Mutating a nanobody against a bacterial type 11 methyltransferase

The target is a bacterial type 11 methyltransferase, possibly one domain of it: MNPWEEINLSDYENHMKLESVYQLQTLNKMMWGQLNDYDVSSVLILGVAGGNGLNHVDRDRINVIYGVDINEDYLKICKERYPVLEDLFVPIRADITNEFCELPKADIVIADLFVEYVGCEIFASTIRKIKPKYVSVIIQVNEDDGFVSDSPYMTELKKLEKVHFCIDEKEISLSMKKIDYNLSYRTEENLPNGKKLIRLDYCFNLKD

The starting nanobody, numbered sequentially rather than by an antibody scheme, is: EVQLVESGGGLVQAGGSLRLSCVASGITIIGDSLAWYRQPPGNERDWVATIRGSKPYYADSVKGRFTVSRDNAKNTLYLQMNSLEPEDTATYYCWDYVFIIWGQGTLVTVSS

Structure prediction before any mutation:
């Protein structure tokens, strides 16, 4: 069983929003750009969880948001949190590590703290199937620390170590370049625990 | 400490008006982080209104009667409620999408 199916959303979010961690709030800030920087009308979010950042959706521009997660309870909570999105939000329960997984096409794919759990190879394969114009990822850089910072939620979150990959930005950019997606934007935000969140955007080579 | 404090509730006759406030403290709320919900007695919480930038969005049941607005200088979200009906009786809550927290609520009772 994938550990993400066992983790209660509140434990995950309560950890992320601790003042000593500040992941949830920093991701929300960074997601404004992911949702608004490009002229797109369809969005697919891998690992949508409880929908952090969906408060930034412009309903006048975006026609559909596919929220993909392996945890059905997360998708249910996400839909309940954003009734303002109405039918624009389309929950999809999927395990993208499954080779028969099929996902709809979208103009942009967003994946925040997600590539660390599927690896660059599966991620690139998924992007090739969706064939978006843009890809935007956020990764956390950990130099010498363990996967999870100390917190009251440690027991539950340690289950995630089973599926976590160490990813650096050069590795993901190289894997994206192999499928014709070139790095077009990079920014980073420091977290209070000394770690960083790095946003990397890729653009598919234009058609002739 | 991040807190959301609602105020402005009370008892009002049908057809009347109230203005609710939600003051955020411990954070600067700019942009798209706050929404209004309500919980009628014995029922679940229902979404009422959201403002994104300058664009308001409303539940069908309150369109044309309620107006959401934001004052960034006062770090405050407002809900102007006009033409109140007994069905609007509820505890009204402010919700923050960024910190995933509720306010304590303010009770609105609309008498016939």
């Amino acid at each position: 069983m994938n550990p993400w199916e066992e983790i209660n959303l509140s434990d995950y979010e309560n950890h992320m929003k601790l003042e000593s961690v500040y992941q949830l709030q920093t991701l929300n800030k960074m997601m404004w750009g992911q949702l608004n920087d490009y002229d797109v009308s369809s969005v697919l979010i891998l690992g949508v969880a409880g929908g952090n950042g969906l408060n930034h959706v412009d309903r006048d521009r975006i026609n559909v948001i596919y929220g993909v997660d392996i945890n059905e309870d997360y998708l249910k909570i996400c839909k309940e949190r954003y009734p303002v999105l109405e039918d624009l939000f389309v929950p999809i329960r999927a395990d993208i590590t499954n080779e028969f997984c099929e996902l709809p096409k979208a103009d942009i794919v967003i994946a925040d703290l997600f590539v660390e759990y599927v690896g660059c190879e599966i991620f690139a394969s998924t992007i090739r199937k969706i064939k978006p114009k843009y890809v935007s990822v956020i990764i956390q850089v950990n130099e010498d620390d363990g996967f999870v910072s100390d917190s009251p939620y440690m027991t539950e979150l340690k289950k995630l170590e089973k599926v976590h990959f160490c990813i650096d930005e050069k590795e993901i950019s190289l894997s994206m370049k192999k499928i014709d997606y070139n790095l077009s934007y990079r920014t980073e935000e420091n977290l209070p625990n000394g770690k960083k969140l790095i946003r990397l955007d890729y653009c598919f080579n234009l058609k002739d | 400490e991040v807190q959301l404090v609602e105020s402005g509730g009370g008892l009002v006759q049908a057809g009347g008006s109230l203005r609710l406030s939600c003051v955020a403290s411990g954070i600067t709320i700019i942009g798209d982080s706050l929404a209004w919900y309500r919980q009628p007695p014995g029922n679940e919480r229902d979404w009422v209104a959201t403002i994104r930038g300058s664009k308001p969005y409303y539940a069908d049941s309150v369109k044309g009667r309620f107006t959401v607005s934001r004052d960034n200088a006062k770090n405050t979200l407002y809900l102007q409620m006009n033409s109140l009906e007994p069905e609007d009786t509820a505890t009204y809550y402010c919700w923050d999408y960024v910190f995933i927290i509720w306010g304590q609520g303010t009770l609105v009772t609309v008498s016939s």

Nothing here has been assayed, and every structure and effect on binding is a model's prediction.

The first variant carries Phe99→Gln in the binder's CDR3, and its predicted grip on the target is tighter than before. Phe99 lies against target Gln25 and makes a backbone hydrogen bond to target Lys17. Glutamine keeps the bond but gives up the packing, and binder Asp32 loses its hydrogen bond to target His56. These contacts do not explain the gain, though a flexible side chain may suit the spot better than a ring. This variant becomes the reference.

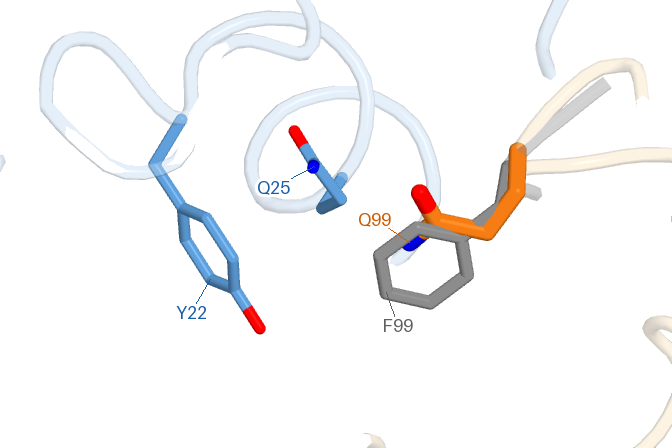
Phe99→Gln beside target Tyr22 and Gln25, with the old side chain gray, the new one orange and target residues blue. Here and below, any dashes link polar atoms that lie close in one sampled model; a bond that most other predictions lack is treated as absent in the text.

With the reference as the baseline, Tyr57→Ser in CDR2 plus Val98→Trp in CDR3 sharply lowers predicted affinity. In the reference, Tyr57 rests on target Arg59 and Val84, and Val98 on target Gln25 and Asn28. The variant has no reliable pose, so we cannot say whether the missing ring or the added bulk is responsible.

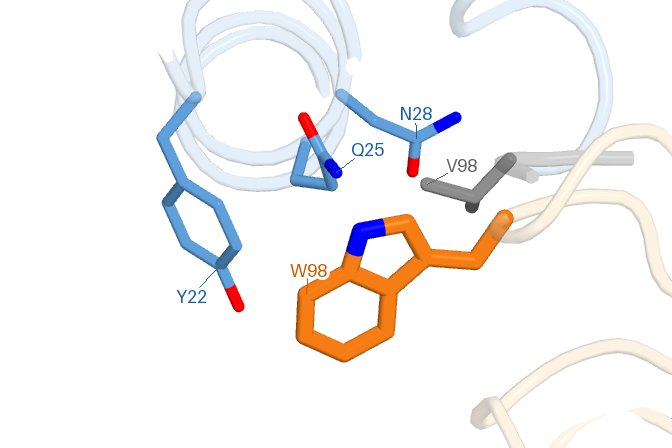
Val98→Trp with target Tyr22, Gln25 and Asn28.

Once Ser33→Tyr, Tyr57→Phe and Val98→Ile are made, the binder is expected to hold the target far more loosely than the reference does. Ser33, in CDR1, only grazes target Asn55, and a tyrosine there may be too large. The other two mutations are conservative, but with no convincing placement of the binder, neither can be cleared.

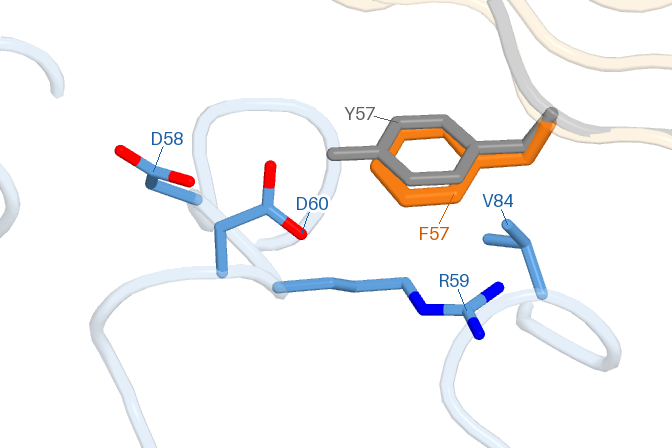
Tyr57→Phe, laid onto the reference pose, with target Asp58, Arg59, Asp60 and Val84.

Where Arg52→Tyr in CDR2 and Ile100→Lys in CDR3 are made, computed affinity falls steeply. Arg52 hydrogen bonds to target Asn36 and the backbone of His56 and Val57, while Ile100 leans on target Arg81. The model cannot place this variant with confidence. A rigid ring may fit the target loop poorly, and lysine could be repelled by Arg81.

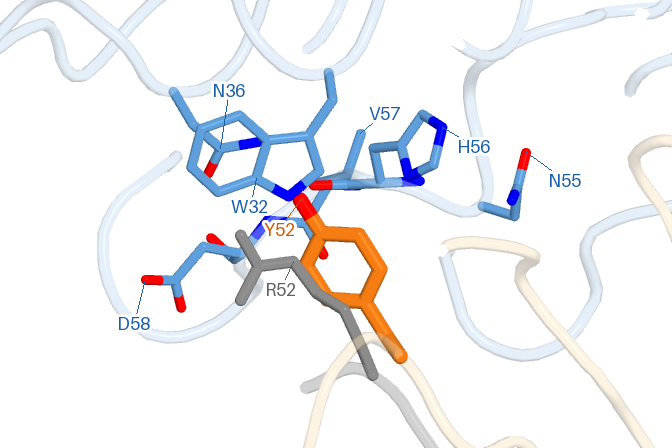
Arg52→Tyr, laid onto the reference pose, with target Asn36, His56, Val57 and Asp58.

The variant with Arg52→Gln and Ile100→Leu has a tighter modelled grip than the reference. Gln52 retains only the hydrogen bond to the backbone of target Val57. Leu100 keeps the backbone bond to target Lys17 and extends its packing from Arg81 to Glu13 and Leu24, while binder Gln99 gains a hydrogen bond to target Gln25. Leucine's shape may fill the space between these target helices better, although the two mutations cannot be credited separately. Both pass into the new reference.

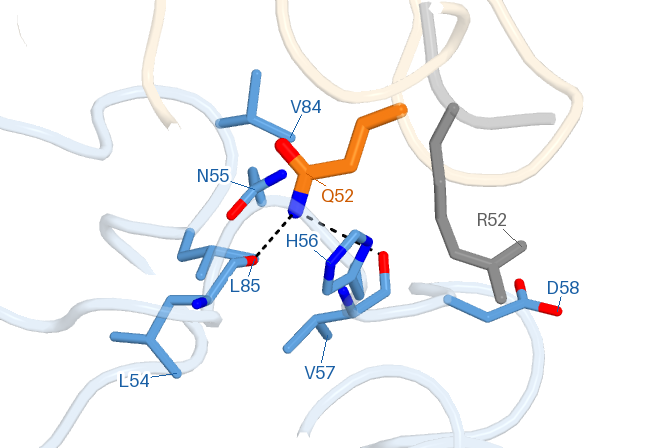
Arg52→Gln with target Asn55, His56, Val57 and Asp58.

Against that baseline, Asp32→Trp, Tyr57→Gln and Tyr97→Thr together greatly reduce predicted affinity. Asp32, in CDR1, only brushes target Trp32 and His56, and its replacement finds no lasting contact. Gln57 still reaches target Val84 but not Arg59. In CDR3, Thr97 scarcely meets target Asn55 and Tyr82, which the tyrosine lay against. Removing two rings probably leaves too little surface buried.

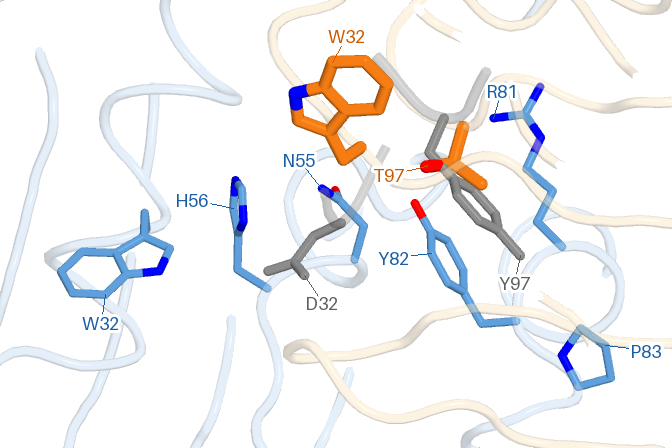
Tyr97→Thr and Asp32→Trp with target Trp32, Asn55, His56 and Tyr82.

With Gln52→Lys alone, the binder is predicted to grip much more loosely. Glutamine's hydrogen bond to the target Val57 backbone disappears, and lysine only skims target Asn55 and Val57. Charge alone is an unlikely explanation, since arginine bonded here earlier. More plausibly, the planar ends of glutamine and arginine meet the backbone in a way that lysine's amine does not.

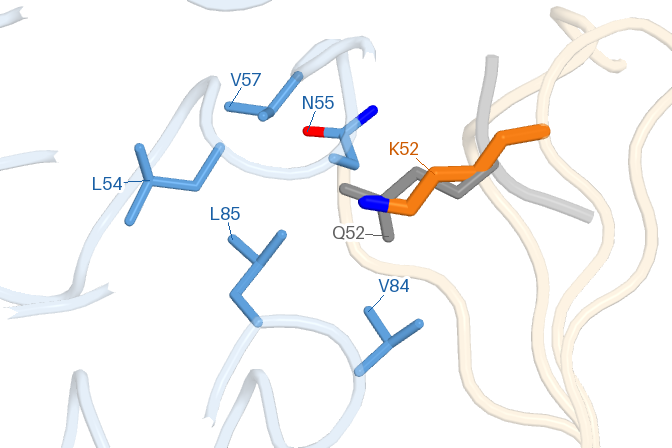
Gln52→Lys with target Leu54, Asn55 and Val57.

Where Tyr57→Ser is made by itself, modelled affinity drops a long way. Serine hydrogen bonds to target Arg59, but the ring's packing on Arg59 and Val84 is gone, and binder Val98 comes off target Gln25. One exposed hydrogen bond is apparently a poor exchange for a broad face covering valine and the arginine chain.

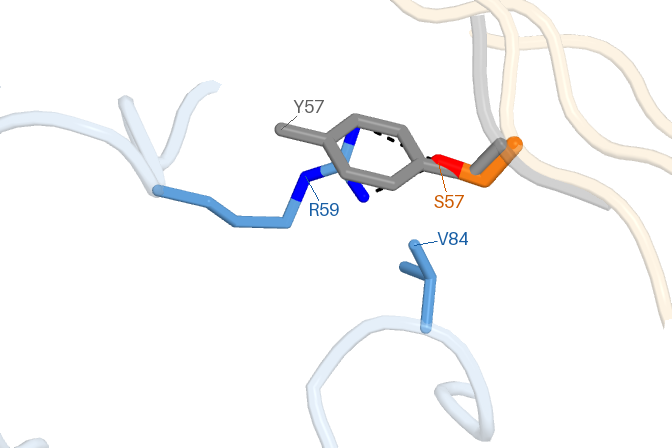
Tyr57→Ser with target Arg59 and Val84.

The variant combining Tyr57→Thr, Tyr97→Trp and Leu100→His has a far looser predicted grip. No dependable pose emerges. Threonine probably shares serine's shortcoming at 57, so the result says little about a larger ring by target Tyr82 or a polar one by target Leu24.

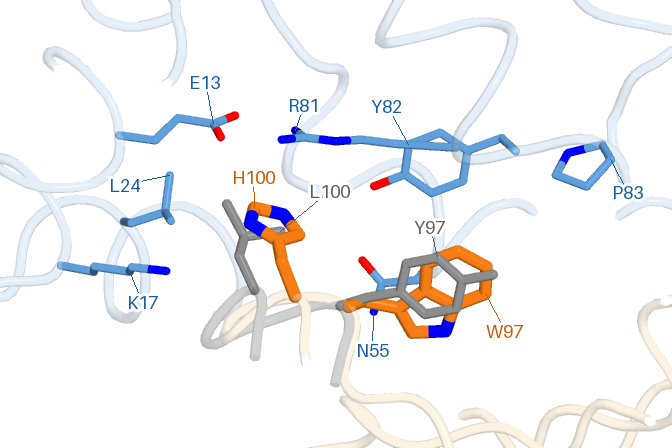
Tyr97→Trp and Leu100→His with target Glu13, Leu24, Asn55 and Tyr82.

Relative to the reference, Gln52→Ser, Tyr57→Leu and Gln99→Asn lower computed affinity substantially. Ser52 bonds to the backbone of target Asn55 instead of Val57, and Leu57 still covers target Arg59 and Val84. Asn99 loses glutamine's hydrogen bonds to target Lys17 and Gln25. Being one carbon shorter may matter, but the other two mutations could contribute.

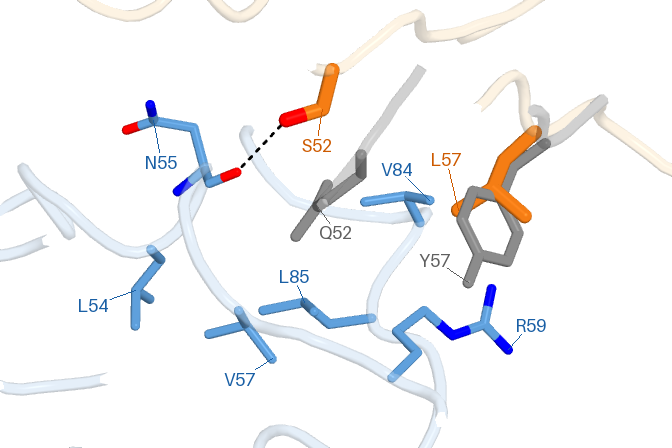
Gln52→Ser and Tyr57→Leu with target Asn55, Val57, Arg59 and Val84.

Once Ile29→Gln and Ser33→Lys are made in CDR1, the binder is expected to hold on far more weakly. Ile29 has no persistent target contact, and Ser33 just reaches target Asn55. Without a trustworthy pose the cause is open: lysine may crowd Asn55, or isoleucine may help shape the binder's loop.

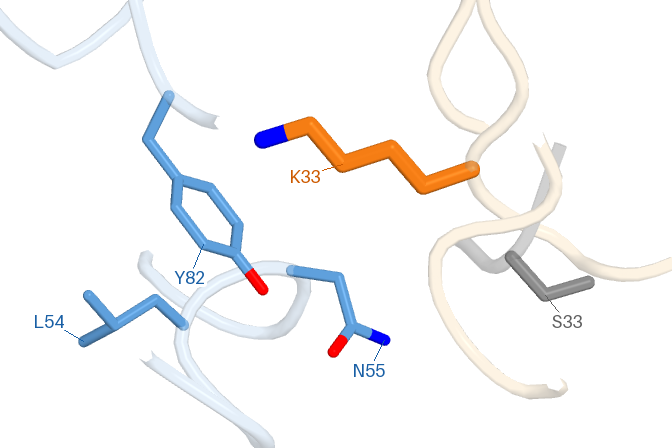
Ser33→Lys with target Leu54, Asn55 and Tyr82.

With Leu100→Arg, predicted affinity falls sharply. Arginine keeps the backbone bond to target Lys17 and the packing on Leu24, and even forms a salt bridge with Glu13. However, it brings positive charge close to target Arg81, and binder Gln99 loses its bond to target Gln25. Repulsion and the cost of partly burying a charge probably outweigh the salt bridge.

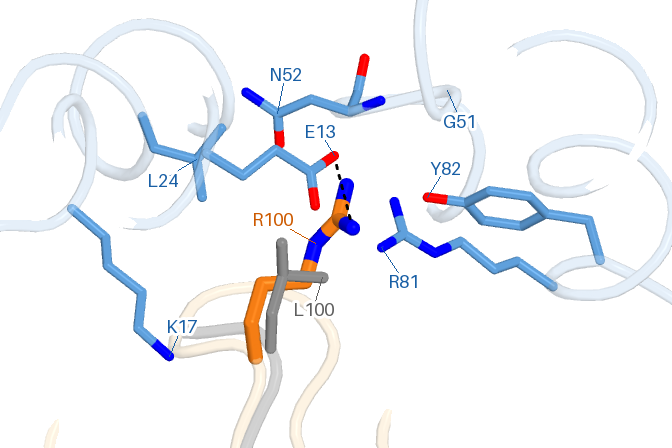
Leu100→Arg with target Glu13, Lys17, Leu24 and Arg81.

The modelled grip of the Asp32→Thr, Tyr57→Asn and Tyr97→Phe variant is much looser than the reference's. Thr32 makes no regular contact, and Phe97 sits on target Asn55 and Tyr82 as tyrosine does. Asn57 keeps target Val84 but loses Arg59, which makes the missing ring at 57 the likeliest cause.

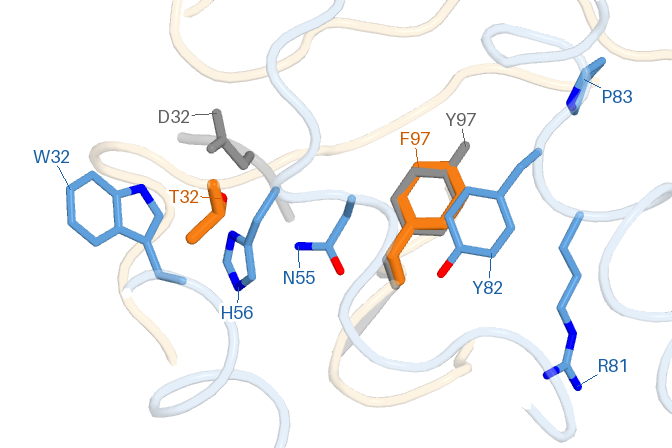
Tyr97→Phe and Asp32→Thr with target Trp32, Asn55, His56 and Tyr82.

Taking the same baseline, Lys55→Arg in CDR2 with Gln99→Asn and Leu100→Lys cuts predicted affinity heavily. Arg55 preserves lysine's salt bridge to target Asp60, but CDR3 rearranges. Positions 99 and 100 both lose their backbone bonds to target Lys17, and Lys100 moves to target Leu24, Gln25, Asn28 and Asn52. Binder Tyr97 gains a backbone bond to target Asn28, while binder Val98 loses its packing. The shift is consistent with positive charge being unwelcome in leucine's site.

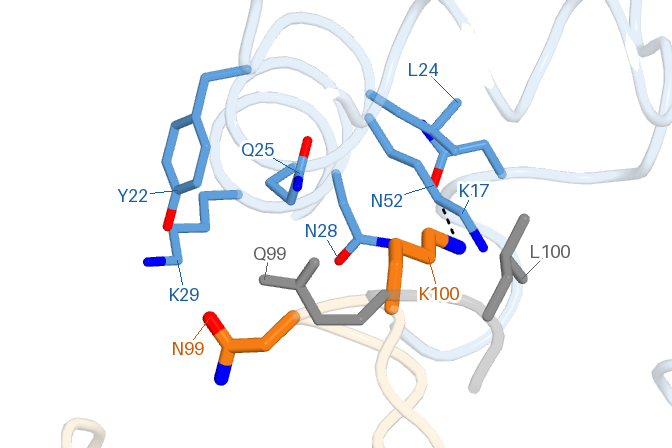
Leu100→Lys and Gln99→Asn with target Lys17, Leu24, Gln25, Asn28 and Asn52.

Once Ser33→Thr, Pro56→Thr and Gln99→Leu are made, the binder is predicted to grip more tightly than the reference. Where serine hardly reached target Asn55, Thr33 packs against it and bonds to its backbone. Leu99 trades the hydrogen bond to target Gln25 for packing and keeps the backbone bond to Lys17. Position 56, in CDR2, stays clear of the target, and binder Leu100 loses touch with target Arg81. A closer fit at 33 or 99 could explain the gain, though no mutation is isolated. All three enter the new reference.

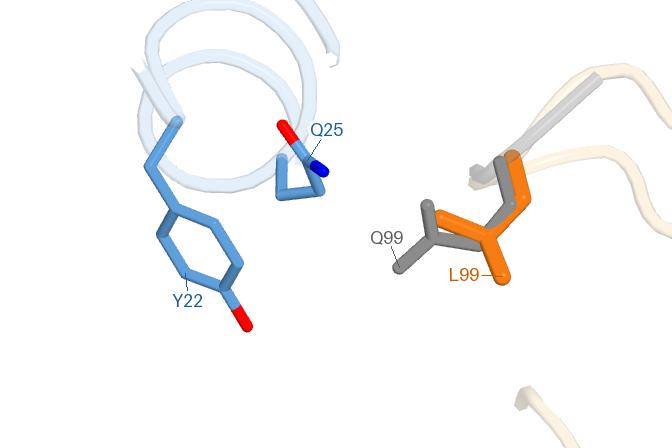
Gln99→Leu with target Tyr22 and Gln25.

Where Tyr97→Gln and Leu99→Phe are made, expected affinity declines steeply. Gln97 keeps the bond that Tyr97 now makes to the target Arg81 backbone, and still meets Tyr82, but leaves Asn55. Phe99 makes the same contacts as leucine. Binder Val98 slips off target Gln25, and new framework contacts, from binder Tyr37 to target Glu80 and binder Trp95 to target Arg81, do not compensate. Either mutation could be responsible, and phenylalanine at 99 also fared worse than glutamine earlier.

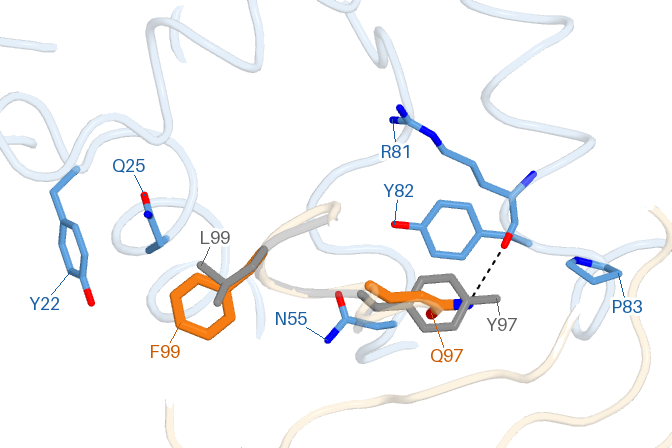
Tyr97→Gln and Leu99→Phe with target Gln25, Asn55, Arg81 and Tyr82.

The Lys55→Asn and Tyr97→Phe variant has a far weaker predicted grip. In the reference, Lys55 forms salt bridges with target Asp58 and Asp60, which a neutral asparagine cannot make, and phenylalanine lacks the hydroxyl tyrosine offers for hydrogen bonding. No credible pose results, so the two effects cannot be separated.

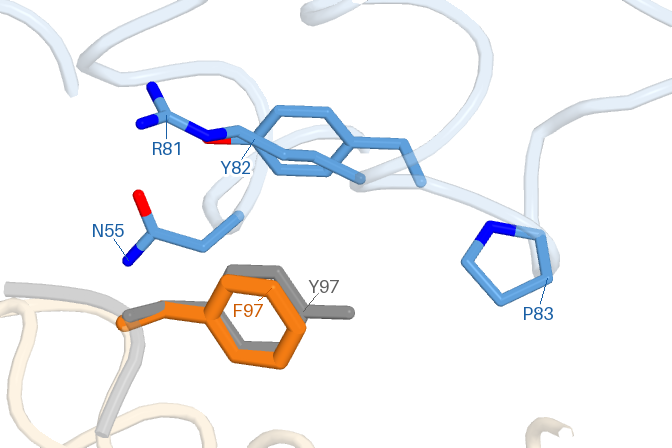
Tyr97→Phe, laid onto the reference pose, with target Asn55, Arg81 and Tyr82.

The best design overall therefore carries Ser33→Thr, Arg52→Gln, Pro56→Thr, Ile100→Leu and Phe99→Leu, the last by way of glutamine. Its interface is modelled with confidence, and it is predicted to bind far better than the starting nanobody.

Its sequence is: EVQLVESGGGLVQAGGSLRLSCVASGITIIGDTLAWYRQPPGNERDWVATIQGSKTYYADSVKGRFTVSRDNAKNTLYLQMNSLEPEDTATYYCWDYVLLIWGQGTLVTVSS

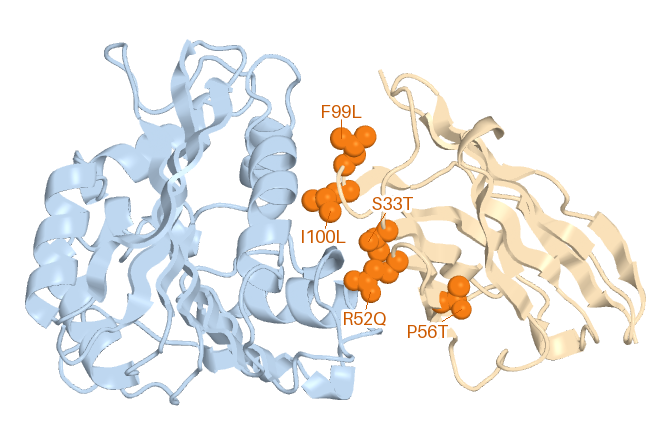
The final complex, with the target pale blue, the binder pale orange and side chains that differ from the start as orange spheres.

Along the target's loops, the predictions favor tyrosine at binder 57 over target Arg59 and Val84, with framework Trp47 and binder Thr50 also covering Val84. They favor glutamine at binder 52 for the backbone of target Asn55 and Val57, and a small threonine at binder 33 against Asn55. The best design also keeps a positive side chain at binder 55 facing target Asp58 and Asp60, and tyrosine at binder 97 against target Asn55, Arg81 and Tyr82. On the target's helices, the preference is for medium-sized aliphatic residues: binder Val98 and Leu99 on target Gln25, and binder Leu100 on target Glu13 and Leu24, with both leucines bonding through their backbone to target Lys17.

The clearest things to avoid, each predicted to be costly by itself, are serine at binder 57, lysine at 52 and arginine at 100. Large residues at 33, asparagine at 99 and replacements for Tyr97 or Val98 also look unpromising, though they appear only alongside other mutations.